Q: The target is a DUF1491 family protein from Hyphomicrobiales.

Target sequence: MRLKSAIFVSALLRRAQVEGAYGVVVRRGSEEAGAIFVKASRLDGTAALYGPAPQSAFDEGAPGDRLFSVLVEPGRPEADADARIARELKFDPDIFVVEIEDRDGRHFLDLAKE

Starting antibody Fv: VH: QVQLVQSGAEVKKPGSSVKVSCKASGGTILFFELSWVRQAPGQGLEWMGSIFPMQDTENYAQKFQGRVTITADESTSTAYMELSSLRSEDTAVYYCARMGIRNIRHWGQGTLVTVSS VL: DIQMTQSPSSVSASVGDRVTITCRASQGIENNLNWYQQKPGKAPKLLIYAADDLASGVPSRFSGSGSGTDFTLTISSLQPEDFATYYCQQAVSSITFGQGTKVEIK

Predicted complex (target, then binder):
Amino acid sequence: MRLKSAIFVSALLRRAQVEGAYGVVVRRGSEEAGAIFVKASRLDGTAALYGPAPQSAFDEGAPGDRLFSVLVEPGRPEADADARIARELKFDPDIFVVEIEDRDGRHFLDLAKE
Amino acid sequence: QVQLVQSGAEVKKPGSSVKVSCKASGGTILFFELSWVRQAPGQGLEWMGSIFPMQDTENYAQKFQGRVTITADESTSTAYMELSSLRSEDTAVYYCARMGIRNIRHWGQGTLVTVSS
Amino acid sequence: DIQMTQSPSSVSASVGDRVTITCRASQGIENNLNWYQQKPGKAPKLLIYAADDLASGVPSRFSGSGSGTDFTLTISSLQPEDFATYYCQQAVSSITFGQGTKVEIK
């Protein structure tokens, strides 16, 4: 059973803070089950975007884990991540949008196997 | 990279208002906080207020409360700062600035507003 | 309403000198302190965030230190392009800046 989205986001931001990164909830989504999108900004004008992994990736994770996939590769202009977020918001207004700022681009997520 | 491009210099009379624009080219203003900061000639930097369009929030420095209005037009990716009841001490360069979480990441080029009778 | 006090207000220095600028907050701000460089006619540029982290592209001769109320910006070996005005800024509540420190050619 997965954590509620709001609880997962709170834990993620706490972990980022402990590791010396900065995080903020840009947009709150549905607290129970809103899809979570994380923009990892590097403070140099680049950012990556991570979102829910495809359903096929869940067979590789432990039950209750949230896995993420790369939607916008690290090193791309921040505007690319923002444009993708805007499209996701148009499709589903219940998503969470989270930003983590870190000079090394750390995101603190578990990524799905490619 | 997102660039912040501001409207041109203005000369105003005391008691009037000024509205300065700040356009984000190459991106959107929806997902970040945007601040206005001014600098009088030979003086330091003074924060005036901010807007965060996605969060539908605005904050104003107490000194400017009641005289400044900050707005955003998401369709044109443009923010505006309007300062009313202008005085000669409002002569300054006005900057818009893209906020990071705990810092200012990018600054516009500045707009000189001169208030003289 | 956190006040930021910089010292000195100006420094006259030569290329190669070590320059130290201090910033004091009126109350504790942990490491929520940024430094900016501003050249005449230009917008400010971020140098240091979180008291001691260099912004992207900033030369290693710049360093920051401090926590709580007392903070320092150091330029280890001044270069010609470093003659500018430097500002500290707290990011805890309602952004406030120090009054600036001008670094001039001796």

A: Every structure and binding outcome discussed here is computed, not measured.

Q: With each chain numbered sequentially, what does heavy R98->E do?

A: Heavy R98, in CDR-H3, forms a salt bridge with target E78 while lying near the like-charged target K39. Predicted affinity decreases sharply, and no reliable pose emerges. Glutamate might suit K39, but it probably replaces attraction to E78 with repulsion.

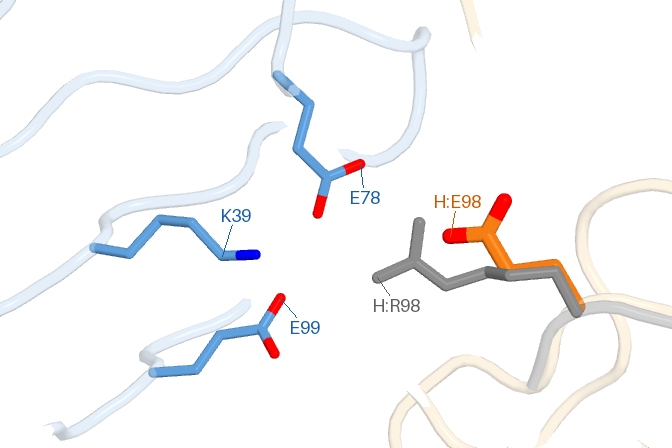
Heavy R98->E is overlaid on the baseline pose near target K39, E78 and E99, with the old side chain gray, the new one orange and target residues blue. The close-ups each come from a single predicted structure, whose polar contacts are dashed; only those that persist from model to model count as bonds in the text.

Q: What about heavy R105->F?

A: This CDR-H3 arginine rests against target L43 and makes salt bridges with target E78, E99 and E101. Computed binding goes far down, leaving the placement uncertain. Phenylalanine could pack against leucine, but it offers the acidic cluster no countercharge, which likely matters more.

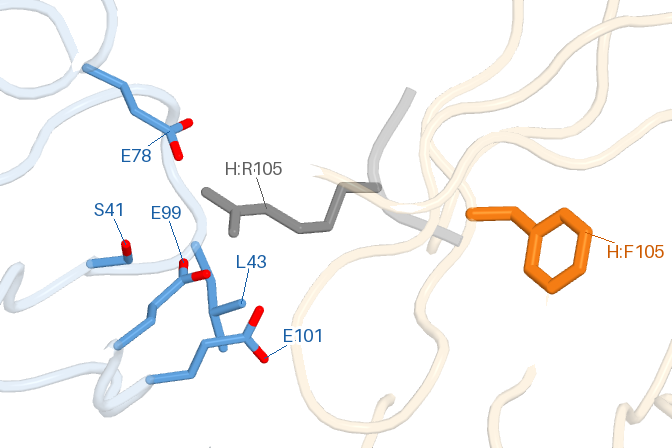
Heavy R105->F is overlaid on the baseline pose among target S41, L43, E78, E99 and E101.

Q: And heavy R98->G?

A: The mutation removes the side chain that pairs with target E78. The candidate is a much poorer predicted binder, with no dependable pose. Since glycine adds no negative charge, losing the arginine seems costly in itself, though extra loop flexibility may contribute.

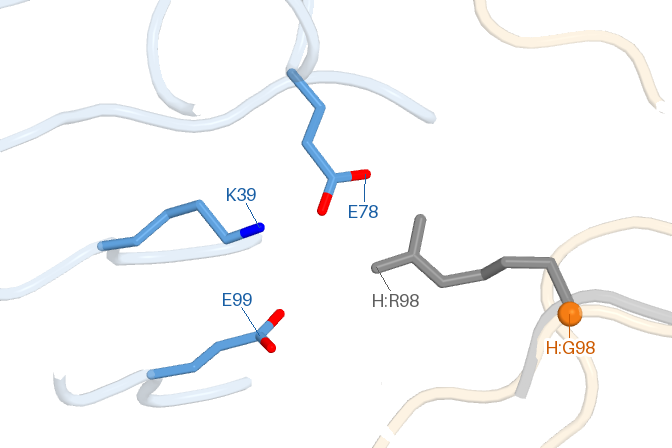
Heavy R98->G is overlaid on the baseline pose beside target K39, E78 and E99.

Q: How does heavy N103->G fare?

A: This CDR-H3 asparagine only grazes target L43 and E101. Predicted affinity decreases, and the complex cannot be placed with confidence. Such faint contacts hardly explain the loss; glycine may loosen the loop.

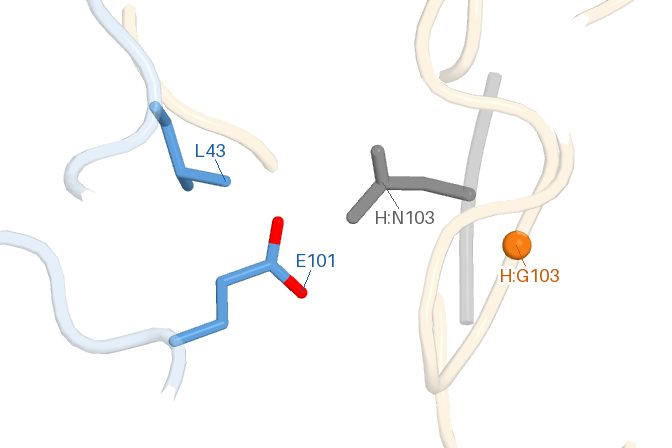
Heavy N103->G is shown with target L43 and E101.

Q: What happens with heavy I101->F?

A: Heavy I101, also in CDR-H3, lies against target strand residues Y22, G23, V24 and E101, and its backbone hydrogen-bonds to that glutamate. Computed binding goes down steeply. No trustworthy pose remains, but a rigid ring plausibly fits badly where the compact, branched isoleucine sits.

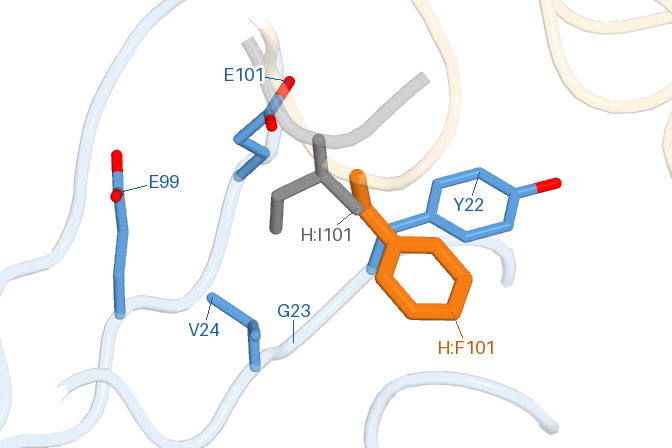
Heavy I101->F is shown with target Y22, G23, V24, E99 and E101.

Q: And heavy I101->Y?

A: Tyrosine replaces the same isoleucine against target Y22 through V24. This too is a far poorer predicted binder without a settled pose. The hydroxyl brings no apparent rescue, consistent with too little room for an aromatic ring.

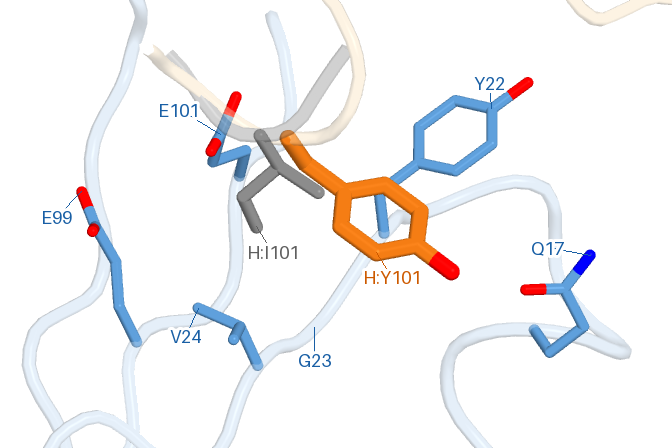
Heavy I101->Y is shown with target Q17, Y22, G23, V24, E99 and E101.

Q: What does heavy M54->I do?

A: The methionine, in CDR-H2, leans on target V26 and R27. Predicted affinity increases, and this candidate becomes the baseline. Isoleucine keeps the R27 contact, while neighboring heavy Q55 gains a hydrogen bond to the backbone of target V26. A shorter, stiffer side chain may let the loop settle against that strand.

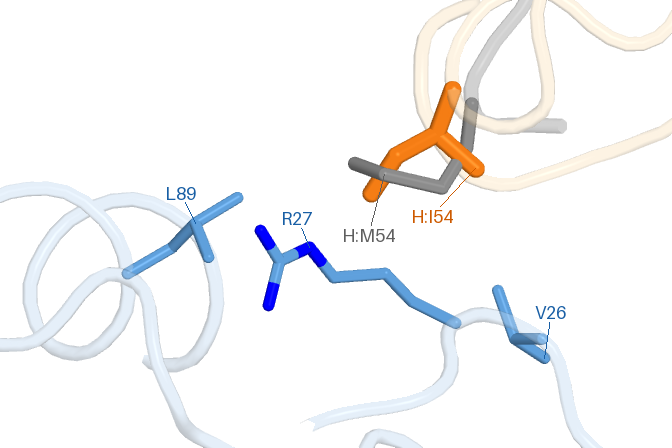
Heavy M54->I is shown with target V26, R27 and L89.

Q: What about heavy F31->L?

A: In the baseline, this CDR-H1 ring touches target V26 and the helix residues D82, I85, A86 and L89. Computed binding goes up, so the mutation is carried forward alongside heavy I54.

Leucine itself contacts just D82 and I85. However, heavy V2 now packs against target A79, heavy T28 against D82 and heavy R98 against E78, while heavy R105 leaves target L43. The smaller hydrophobic residue may allow the heavy chain to sit closer to the helix.

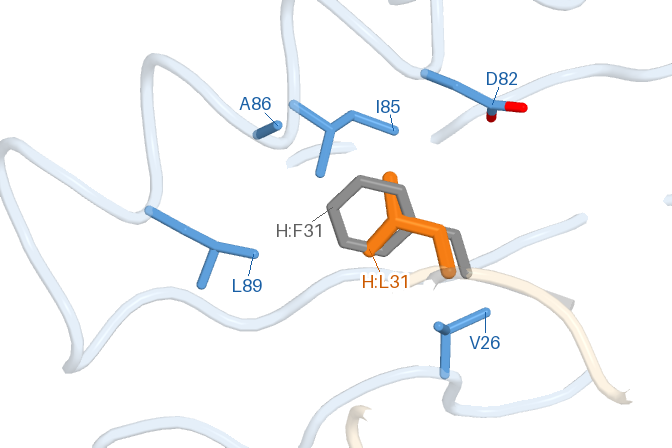
Heavy F31->L is shown with target V26, D82, I85, A86 and L89.

Q: How does heavy I101->T fare?

A: The isoleucine now touches target E99 as well as Y22, G23, V24 and E101. Predicted affinity decreases greatly, and the pose is unreliable. Threonine retains the branching near the backbone but is smaller and polar, so it probably cannot supply the same nonpolar packing.

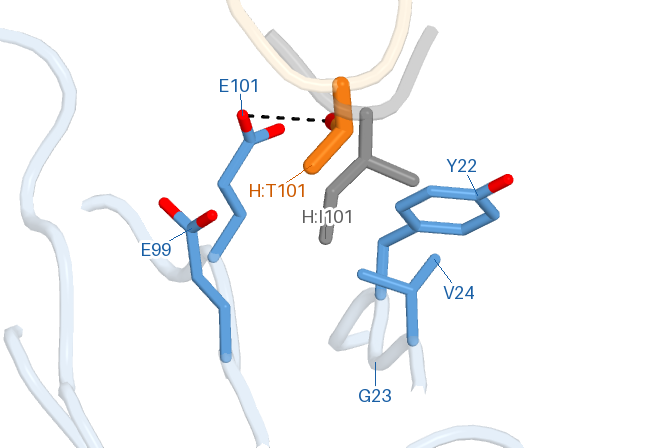
Heavy I101->T is shown with target Y22, G23, V24, E99 and E101.

Q: And heavy I101->L?

A: An isomer takes the isoleucine's place on that same patch. It is a poorer predicted binder, though the drop is less severe than with the other replacements. Leucine keeps the backbone hydrogen bond and most of the packing but misses target G23. Heavy N103 loses a hydrogen bond it makes to target E101 in the baseline, while heavy R105 gains one to target S41. Shape appears to matter here along with size and hydrophobicity.

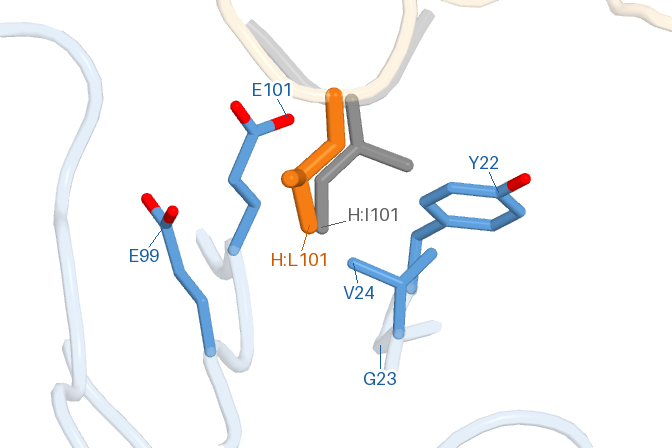
Heavy I101->L is shown with target Y22, G23, V24, E99 and E101.

Q: What happens with light S56->G?

A: This CDR-L2 serine sits against D44 in a target loop. Computed binding is essentially unchanged, and the baseline keeps serine. Glycine merely brushes target L43, and heavy T28 loses contact with target D82. Neither lost contact seems to contribute much.

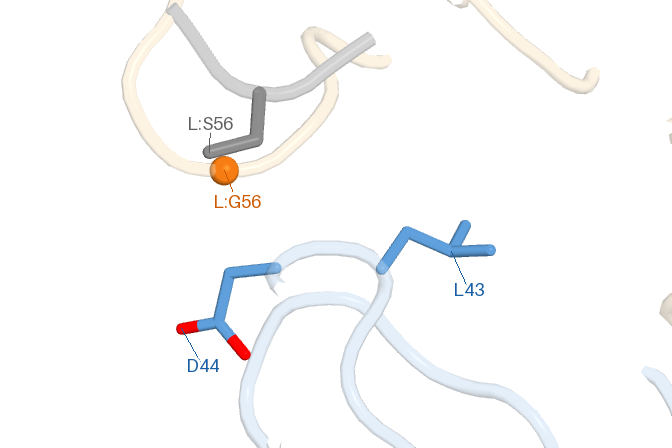
Light S56->G is shown with target L43 and D44.

Q: What about heavy F52->L?

A: The CDR-H2 phenylalanine covers target V26. With leucine, predicted affinity decreases substantially. The new side chain scarcely reaches V26, and heavy V2 and T28 lose their helix contacts. Heavy I54 and Q55 pick up packing on V26, and heavy R105 hydrogen-bonds to target S41, but these gains do not compensate. The ring's breadth and reach are probably needed over this valine.

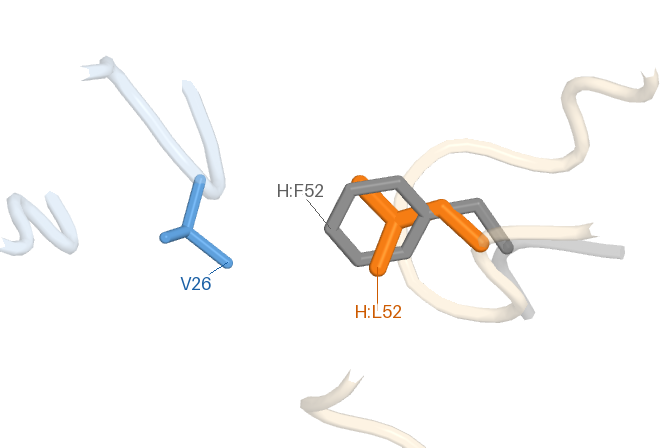
Heavy F52->L is shown with target V26.

Q: And heavy L31->S?

A: The baseline leucine nestles against target D82 and I85. Computed binding goes down by a wide margin. Serine hydrogen-bonds to D82 but gives up the packing. Heavy L30 gains contact with target A86, and heavy I54 with target V26 and R27, while heavy V2 loses target A79 and heavy N103 loses its hydrogen bond. Taken with the phenylalanine result, this suggests the helix prefers a medium-sized hydrophobic residue.

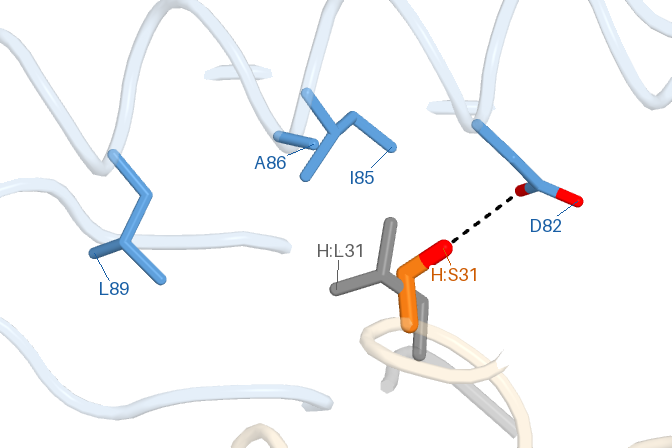
Heavy L31->S is shown with target D82, I85, A86 and L89.

Q: What does heavy R98->E do on the current baseline?

A: The arginine, still near target K39, now packs against target E78 and forms salt bridges with both E78 and D82. The candidate is again a far poorer predicted binder with no credible pose. Placing an acid among these acids likely outweighs any attraction to K39.

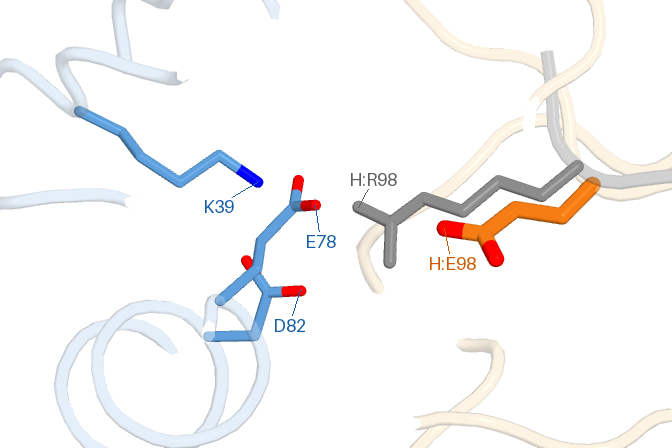
Heavy R98->E is shown with target K39, E78 and D82.

Q: How does heavy R102->K fare?

A: This CDR-H3 arginine lies against target Y22. Predicted affinity increases, making this candidate the baseline. Lysine preserves the charge and the Y22 packing, and light N32 gains a hydrogen bond to that tyrosine, although heavy T28 loses contact with target D82. The slimmer tip may leave room for the light chain to approach Y22.

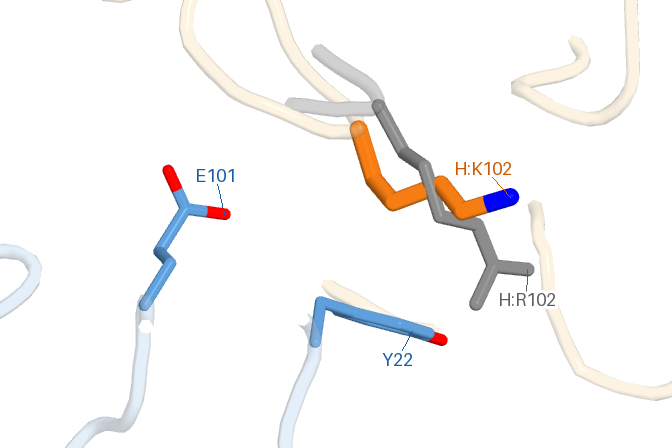
Heavy R102->K is shown with target Y22 and E101.

Q: Which design comes out best overall?

A: The one combining heavy M54->I, F31->L and R102->K. It is a much better predicted binder than the start, with a moderately confident interface.

Its sequence: VH: QVQLVQSGAEVKKPGSSVKVSCKASGGTILLFELSWVRQAPGQGLEWMGSIFPIQDTENYAQKFQGRVTITADESTSTAYMELSSLRSEDTAVYYCARMGIKNIRHWGQGTLVTVSS VL: DIQMTQSPSSVSASVGDRVTITCRASQGIENNLNWYQQKPGKAPKLLIYAADDLASGVPSRFSGSGSGTDFTLTISSLQPEDFATYYCQQAVSSITFGQGTKVEIK

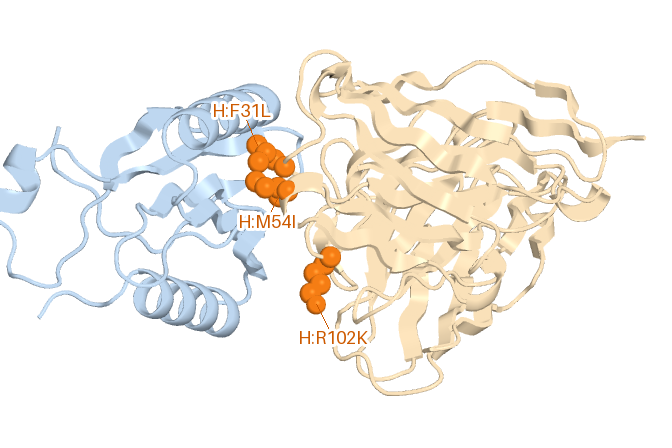
The whole final complex is shown with the target pale blue, the binder pale orange and the side chains that differ from the start as orange spheres.

Q: What does this target want from a binder?

A: The predictions favor arginines at heavy 98 and 105, facing the acidic patch of target E78, D82, E99 and E101, even with target K39 nearby. They also favor closely matched hydrophobic shapes: isoleucine at heavy 101 against target Y22 through V24, phenylalanine at heavy 52 over target V26, isoleucine at heavy 54 by target R27, and leucine at heavy 31 against target D82 and I85.

Lysine is preferred to arginine at heavy 102, beside target Y22. Heavy Q55 and N103 supply modelled hydrogen bonds, and the light chain adds N32 and Y49 at target Y22 and a salt bridge from D53 to target R103, though those light positions and heavy Q55 are untested. Light 56 tolerates glycine.

The predictions argue against removing or reversing the charge at heavy 98, removing it at heavy 105, putting glycine at heavy 103, shrinking heavy 52, or using small polar residues at heavy 31 or 101. At heavy 101, aromatic rings and even leucine are also expected to weaken binding.